Scientist: The site centres on an exposed loop aspartate, followed directly by two arginines on a strand. It belongs to a HicA family toxin from a type II toxin-antitoxin system of Pseudomonadota.

The target sequence is MNGREFVRRARGYAKRTSQAFSFDARRGKGSHGVLYLGDRRTVVQHGELKPGTLRNMLRQLEIPKEDF

The starting antibody Fv is VH: QVQLVQSGSEVKKPGASVTVSCKASGYNFLLLAIHWVRQAPGQGLEWIGWIEPSNGVTNYGQKFEDRVSMTRETSISTAYMELRSLRSDDTAVYYCLTRDNLTPEYKAYWGQGTLVTVSS VL: DIQMTQSPSTLSASVGDRVTITCRASQTISYLLAWYQQKPGKAPNILIYKADNLANGVPARFSGGGSGTEFTLTISGLQPDDFATYYCQQSANNRWTFGQGTKVEIK

Modelled complex:
């Protein structure tokens, strides 16, 4: 899963749970953004997400793995 | 160590406004939302809303949307909650809190509380 | 809003007893539930997060369980320090809600 797909799925989760959602994208090469879900946040890297990175992002956003 | 220190108690008349402050220390203020919760005497906990300090985005409980404003001053790591058009049933202890999920260990830190008394 | 209903409202127990407090959500909240303890005149303290995870520094006699819509807090071997009011709280959506609270009284 890459960063763009992660943002798409997180937006869907926000809608299903009626939570505030925003994504502050960064410009330029190697850039990454900050995703806000309700009162929580995570950094979203450009490109493919390693399994450990994905797990930590879901933990920080408090998204149950089975709901993502 | 994370610490949230609130402003002192307040006595107000109905129709007035009150602002409670919450000064954070021991962590990066921009990384964690600040929540506000109140507790009327002898009653349970009631969530008011939260503010994201990094961008100022707020989310309020439906009961409070018309009367509450949450702000922050990032240069002094301080969050503010203003409640307008006060009524006697707004008498409560008001708490700020933050949930620290920066590490796998989950922690919550509460301010000491601010008593707001609204009386004729 | 998701309603959180605790039971019982008050319970009386003796030191050493096993007590269980229940919390029911009006819709599924997965495991996104926390338990707090509050003593008179003090701010609440978190006991349990994500339904069954013990918060740092909380004694092992506290345990949480459940998922979906039904949750429990259990105190095994009640101590005098456990005389307090307990609240459940959901964080599954945009607006947090707390249960009404359960007061644990020592006989």
């Amino acid at each position: 899963m890459n960063g763009r797909e992660f943002v798409r799925r997180a937006r869907g989760y926000a809608k299903r749970t009626s939570q505030a959602f925003s994504f502050d994208a960064r410009r330029g090469k190697g850039s990454h953004g900050v995703l806000y879900l309700g009162d929580r946040r995570t950094v979203v890297q450009h490109g493919e997400l390693k399994p450990g990175t994905l797990r930590n992002m879901l933990r920080q956003l408090e998204i149950p793995k089975e709901d993502f | 160590q994370v610490q949230l220190v609130q402003s002192g108690s307040e006595v107000k008349k109905p129709g007035a406004s009150v602002t409670v402050s919450c000064k954070a220390s021991g962590y990066n203020f921009l990384l964690l939302a600040i929540h506000w919760v109140r507790q009327a005497p002898g009653q349970g906990l009631e969530w008011i809303g939260w503010i994201e300090p990094s961008n100022g985005v707020t989310n309020y409980g439906q009961k409070f949307e018309d009367r509450v404003s949450m702000t922050r001053e990032t240069s002094i790591s301080t969050a503010y909650m203003e409640l307008r058009s006060l009524r006697s049933d707004d008498t409560a202890v008001y708490y700020c809190l933050t949930r620290d999920n920066l590490t796998p260990e989950y922690k919550a830190y509460w301010g000491q509380g601010t008593l707001v008394t609204v009386s004729s | 809003d998701i309603q959180m209903t605790q039971s019982p409202s008050t319970l009386s127990a003796s030191v050493g007893d096993r007590v269980t407090i229940t919390c029911r959500a009006s819709q599924t909240i997965s495991y996104l539930l926390a338990w707090y303890q509050q003593k008179p005149g003090k701010a609440p303290n978190i006991l349990i997060y994500k339904a069954d995870n013990l918060a740092n520094g909380v004694p092992a006699r506290f345990s949480g369980g459940g998922s979906g819509t039904e949750f429990t807090l259990t105190i095994s071997g009640l101590q005098p320090d456990d005389f307090a009011t307990y609240y459940c709280q959901q964080s599954a959506n945009n607006r947090w809600t707390f249960g009404q609270g359960t007061k644990v009284e020592i006989k």

Colleague: Every structure and binding change here is computed, not measured. H: and L: mark the heavy and light chains, each numbered sequentially, and target residues have no prefix.

Scientist: What do H:L31T, H:T103I and L:N93D do? In CDR-H3, H:T103 has a backbone hydrogen bond to R59, while H:L31 grazes R41 and L:N93 grazes T17 and Q19.

Colleague: Computed binding goes down. H:T31 gains a backbone bond to R41 and L:S91 bonds to E62, but H:I103 and L:D93 hold no lasting contact. Losing the R59 bond may outweigh the gains.

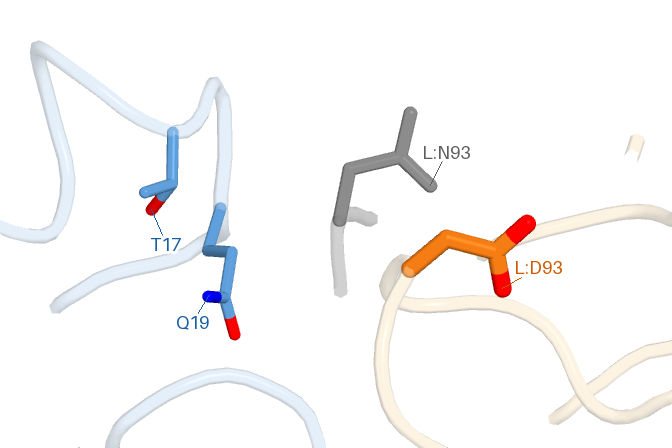
L:N93D near T17 and Q19, with the old side chain gray, the new one orange and target residues blue. In every panel, a dashed line is a polar contact in that particular model; only those that persist from model to model count as bonds in the text.

Scientist: And H:L30D, L:S91T and L:N94D? H:L30 bonds to R41 through its backbone, and L:S91 brushes E62. L:N94 lies against Q19 and bonds to the backbones of S18 and A20.

Colleague: This variant comes out ahead in the prediction and becomes the parent sequence. H:D30 and L:T91 keep the old contacts, while L:D94 shifts to G38. Added negative charge may suit this arginine-rich site, but the contacts don't explain the gain.

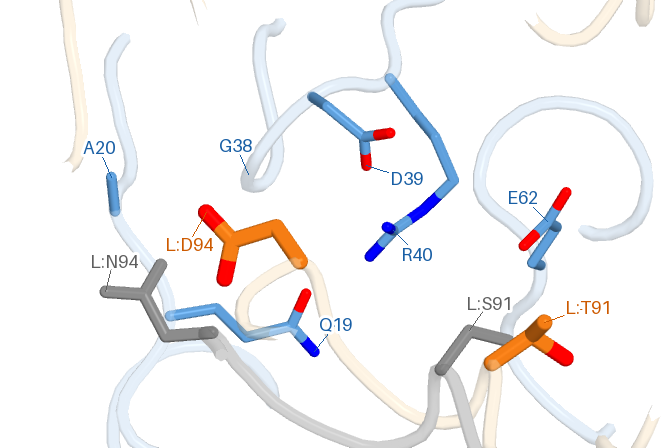
L:N94D and L:S91T with Q19, A20, G38, D39, R40 and E62, the old binder overlaid on the new pose.

Scientist: What about L:Y31R with L:D94K? The CDR-L1 tyrosine rests on P64, and the aspartate on G38.

Colleague: Computed binding hardly moves, so the parent sequence stays. L:R31 forms a salt bridge with E66, L:S30 bonds to D67 and L:W96 meets D39, while L:K94 only skims T17 through Q19. Gains and losses may cancel.

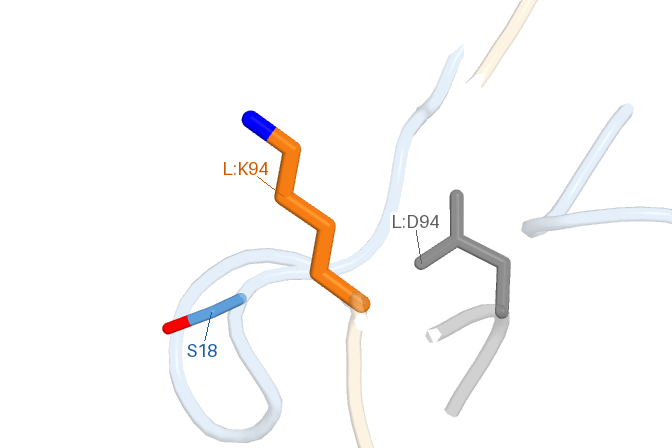
L:D94K near S18, the old binder overlaid on the new pose.

Scientist: Suppose we take H:R99Y, H:P104Y and L:A92Y. H:R99 now forms salt bridges with D39 and E62, despite the like-charged R40 nearby. H:P104 rests against R59, and L:A92 grazes Y13 and Q19.

Colleague: They are predicted to diminish binding sharply, and no reliable pose emerges. Tyrosine cannot replace arginine's charge, and three aromatic rings may crowd the interface.

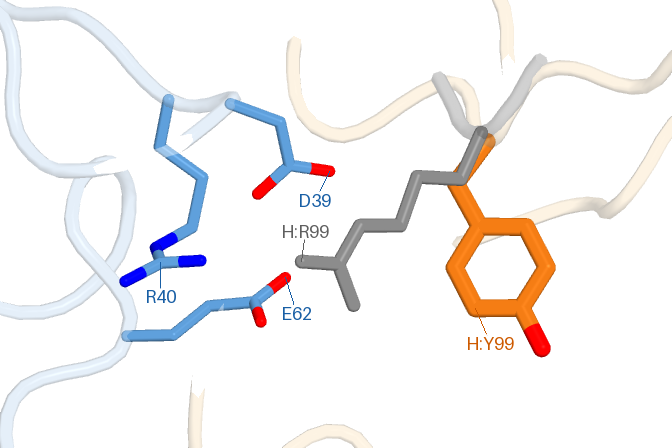
H:R99Y with D39, R40 and E62, the variant overlaid on the parent's pose.

Scientist: How do H:W50S, H:Y106W and L:A92T fare? H:W50 in CDR-H2 covers G38 and D39. H:Y106 brushes E62, and L:A92 is close to Y13 and Q19.

Colleague: They come out far behind in the prediction. H:W106 bonds to E62 and L:T92 to Q19, but H:S50 loses touch with the target and H:N101 loses its R59 bond. Serine probably cannot replace a broad ring lying over a glycine loop.

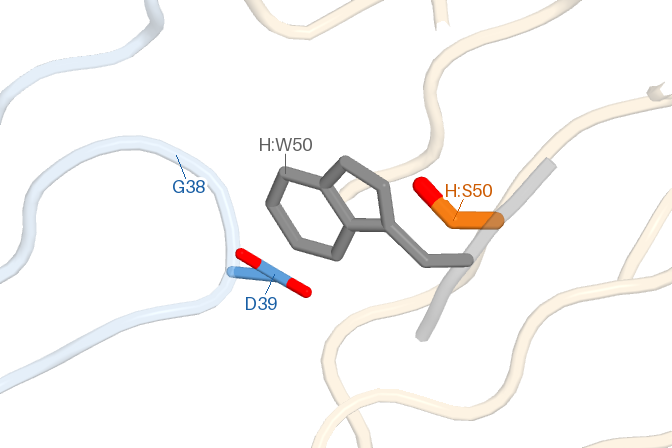
H:W50S beside G38 and D39.

Scientist: What of H:D100N and H:N101T, in CDR-H3? H:D100 has no stable contact, while H:N101 makes main-chain hydrogen bonds involving R59 and Q60.

Colleague: Computed binding goes up, and both mutations enter the parent sequence. H:T101 keeps those bonds and adds packing against R40, perhaps helped by its methyl group. H:L31 also bonds to R41, though H:W50 leaves D39. H:N100 still has no partner, but removing a negative charge near E62 might help.

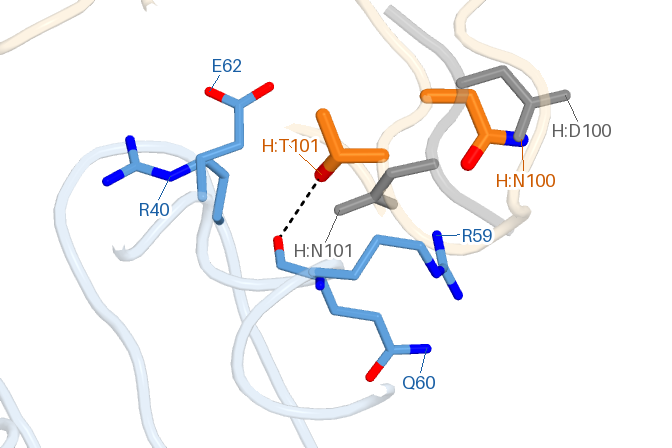
H:N101T and H:D100N with R40, R59, Q60 and E62.

Scientist: Now H:R99K with L:T91L? The arginine bridges D39 and E62, and the threonine just reaches E62.

Colleague: Computed binding goes down steeply. H:K99 only skims the acids, and L:L91 remains at the fringe of E62. Charge alone seems insufficient: arginine's broad guanidinium group may span a gap that lysine's amine cannot.

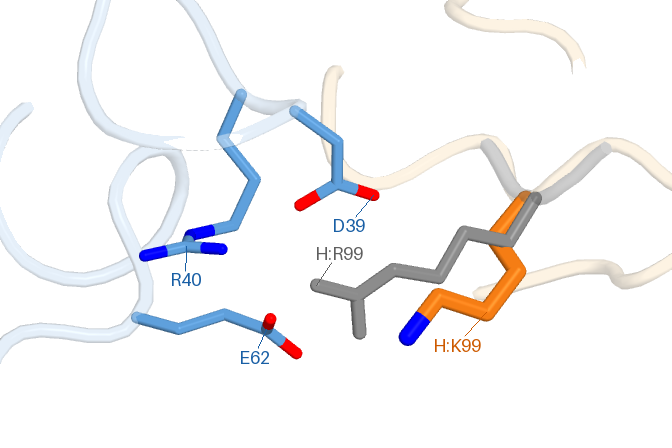
H:R99K with D39, R40 and E62.

Scientist: Consider H:L31M, H:R99L and L:L32F. H:L31 has its backbone bond to R41, H:R99 pairs with the acids, and L:L32 leans on E62.

Colleague: The variant falls far behind in the prediction, without a trustworthy pose. Leucine would leave D39 and E62 without their positive partner, although the other mutations could contribute.

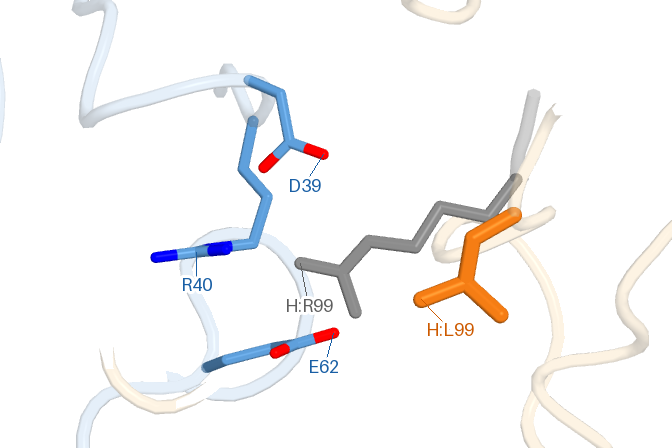
H:R99L with D39, R40 and E62.

Scientist: What happens with H:T103S and L:Y31N? The threonine's backbone bonds to R59, and the tyrosine sits against P64.

Colleague: Predicted binding goes down heavily, and the pose becomes uncertain. Asparagine lacks a ring to lay against proline. Threonine may also shape CDR-H3, since variants with isoleucine and serine there both lose ground.

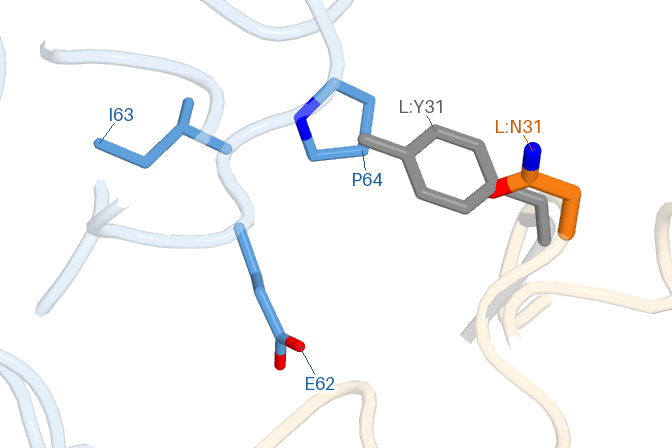
L:Y31N near E62, I63 and P64, the variant overlaid on the parent's pose.

Scientist: And H:T101G, H:P104V and L:Y31D? H:T101 touches R40 and bonds to R59 and Q60. H:P104 contacts R59, and L:Y31 contacts P64.

Colleague: These are predicted to diminish binding greatly, with no dependable pose. Adding glycine and removing proline probably loosens CDR-H3, and aspartate may be unwelcome near the acidic residues around P64.

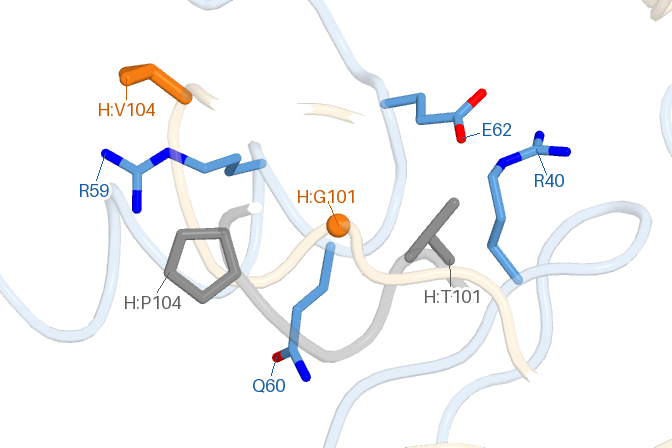
H:T101G and H:P104V with R40, R59, Q60 and E62.

Scientist: How about H:L31N, H:S54A and H:R99P? The old residues respectively bond to R41, graze Y36, and bridge D39 and E62.

Colleague: Computed binding goes far down, and the model cannot place the antibody with confidence. Proline removes the salt bridges and constrains the backbone, making it the likeliest cause.

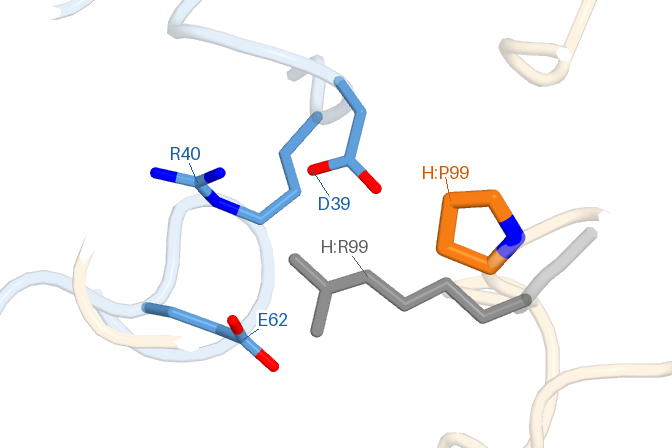
H:R99P with D39, R40 and E62, the variant overlaid on the parent's pose.

Scientist: Take H:H35N, H:S54M and L:D94T. H:H35 presses on D39 and hydrogen-bonds to it, and H:S54 skims Y36. In this parent, L:D94 lies against Q19 and bonds to the A20 backbone.

Colleague: That set comes out well behind in the prediction. H:N35 has no lasting contact, H:M54 reaches V43 and L:T94 moves to D39. Asparagine may be too short to preserve histidine's bond.

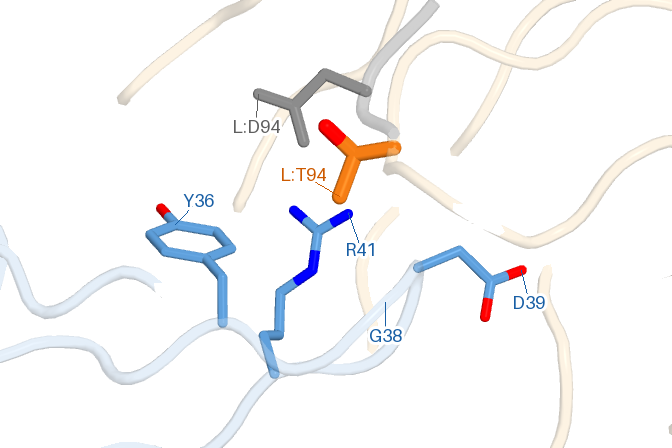
L:D94T with Y36, G38, D39 and R41, the old binder overlaid on the new pose.

Scientist: What follows from H:S54T and H:L102F? H:S54 lightly touches Y36. H:L102 lies against R41, with its backbone bonded to R59 and Q60.

Colleague: The pair is predicted to diminish binding. Yet H:F102 keeps leucine's contacts and H:T54 adds a bond to R41, so the contacts offer no clear reason.

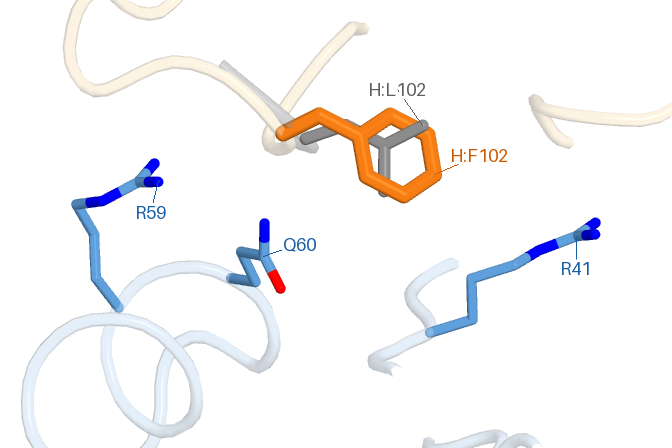
H:L102F with R41, R59 and Q60.

Scientist: And H:E52Q, H:A108V and L:L32H? H:E52 rests on Y36 and forms a salt bridge with R41. H:A108 has no regular contact, and L:L32 leans on E62.

Colleague: They are predicted to boost binding and join the parent sequence. H:Q52 stays on Y36 and trades the salt bridge for a bond to the G38 backbone, plausibly because its amide can donate hydrogen bonds. H:L31 loses its R41 bond, and H:V108 still has no partner. L:H32 keeps the E62 contact, where a polar ring may suit better. The credit cannot be separated.

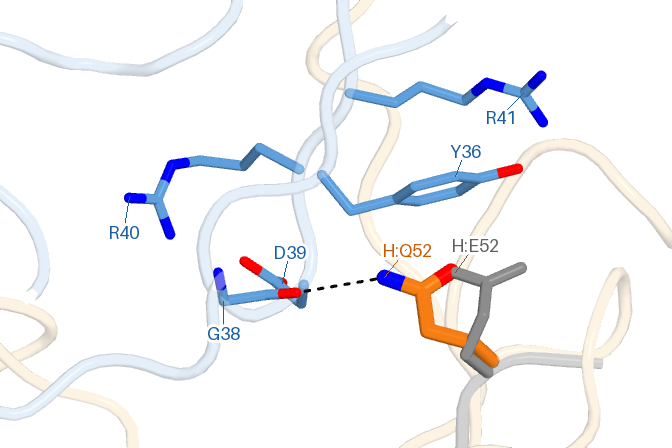
H:E52Q with Y36, G38, D39, R40 and R41.

Scientist: What do H:R99Y, H:T101V and H:Y106R give? H:R99 holds D39 and E62, H:T101 touches R40, and H:Y106 brushes E62.

Colleague: Computed binding goes down markedly, leaving no credible pose. An arginine at H:106 apparently cannot stand in for H:R99, at least alongside H:T101V.

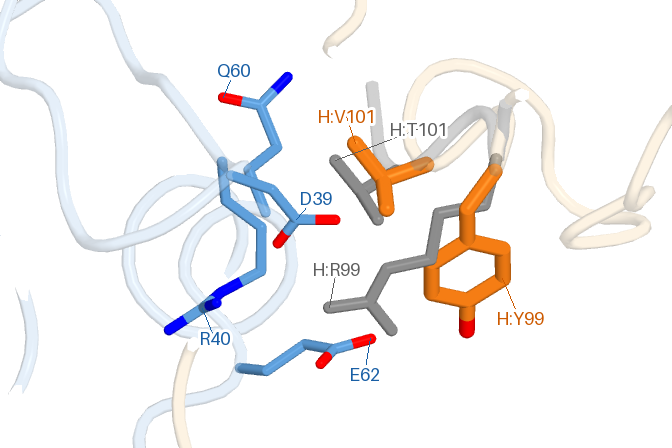
H:R99Y and H:T101V with D39, R40, Q60 and E62, the variant overlaid on the parent's pose.

Scientist: How about L:Y31F and L:D94L? The tyrosine lies on P64, and the aspartate contacts Q19 and the A20 backbone.

Colleague: The prediction is about level, so the parent sequence stands. L:F31 stays on P64, suggesting the hydroxyl is dispensable. L:L94 touches A20 and bonds backbone to backbone with S18. H:W50 and L:W96 gain contact with D39, while L:A92 loses a bond to Q19.

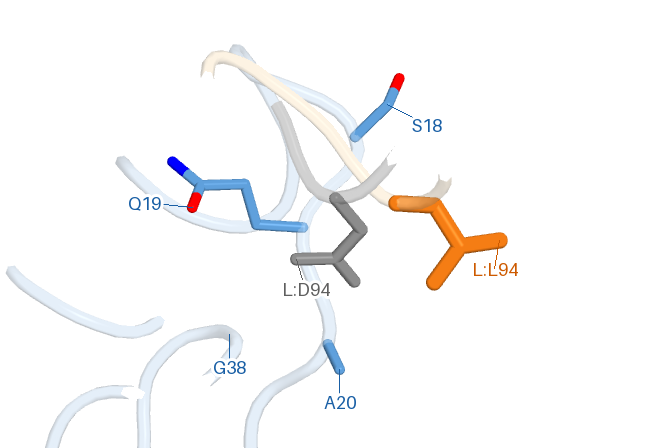
L:D94L with S18, Q19, A20 and G38.

Scientist: Which design is best overall?

Colleague: The one carrying H:L30D, H:E52Q, H:D100N, H:N101T, H:A108V, L:L32H, L:S91T and L:N94D. It comes out far ahead of the start in the prediction, with a confidently modelled interface.

Its sequence is VH: QVQLVQSGSEVKKPGASVTVSCKASGYNFDLLAIHWVRQAPGQGLEWIGWIQPSNGVTNYGQKFEDRVSMTRETSISTAYMELRSLRSDDTAVYYCLTRNTLTPEYKVYWGQGTLVTVSS VL: DIQMTQSPSTLSASVGDRVTITCRASQTISYHLAWYQQKPGKAPNILIYKADNLANGVPARFSGGGSGTEFTLTISGLQPDDFATYYCQQTANDRWTFGQGTKVEIK

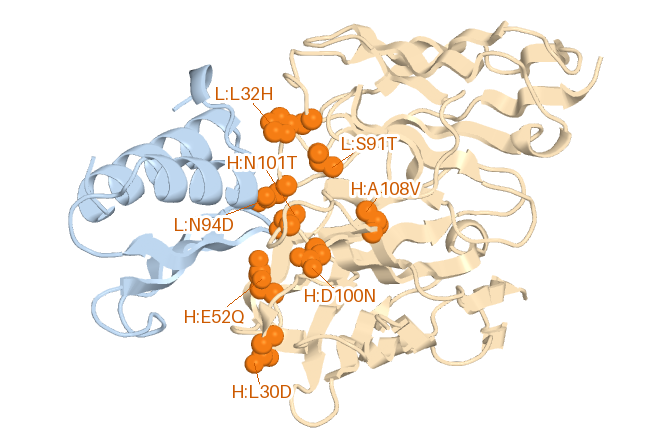
The final complex, with the target pale blue, the binder pale orange and side chains that differ from the start as orange spheres.

Scientist: So what does this target want from a binder?

Colleague: The predictions favor arginine at H:99 spanning D39 and E62, histidine at H:35 bonding to D39, and tryptophan at H:50 over G38. Along CDR-H3, they favor H:T101 against R40, H:L102 against R41, and H:T103 and H:P104 by R59, with backbone bonds to the helix carrying R59 and Q60. Neutral polar side chains fit at H:52, by G38, and L:32, by E62.

L:31 accepts a ring against P64 or an arginine reaching E66, and L:94 tolerates aspartate, lysine or leucine. Mutations always come in groups, so each preference is an inference. Still, the predictions argue against replacing H:R99, even with lysine, shrinking H:H35 or H:W50, loosening CDR-H3, or putting short polar side chains at L:31.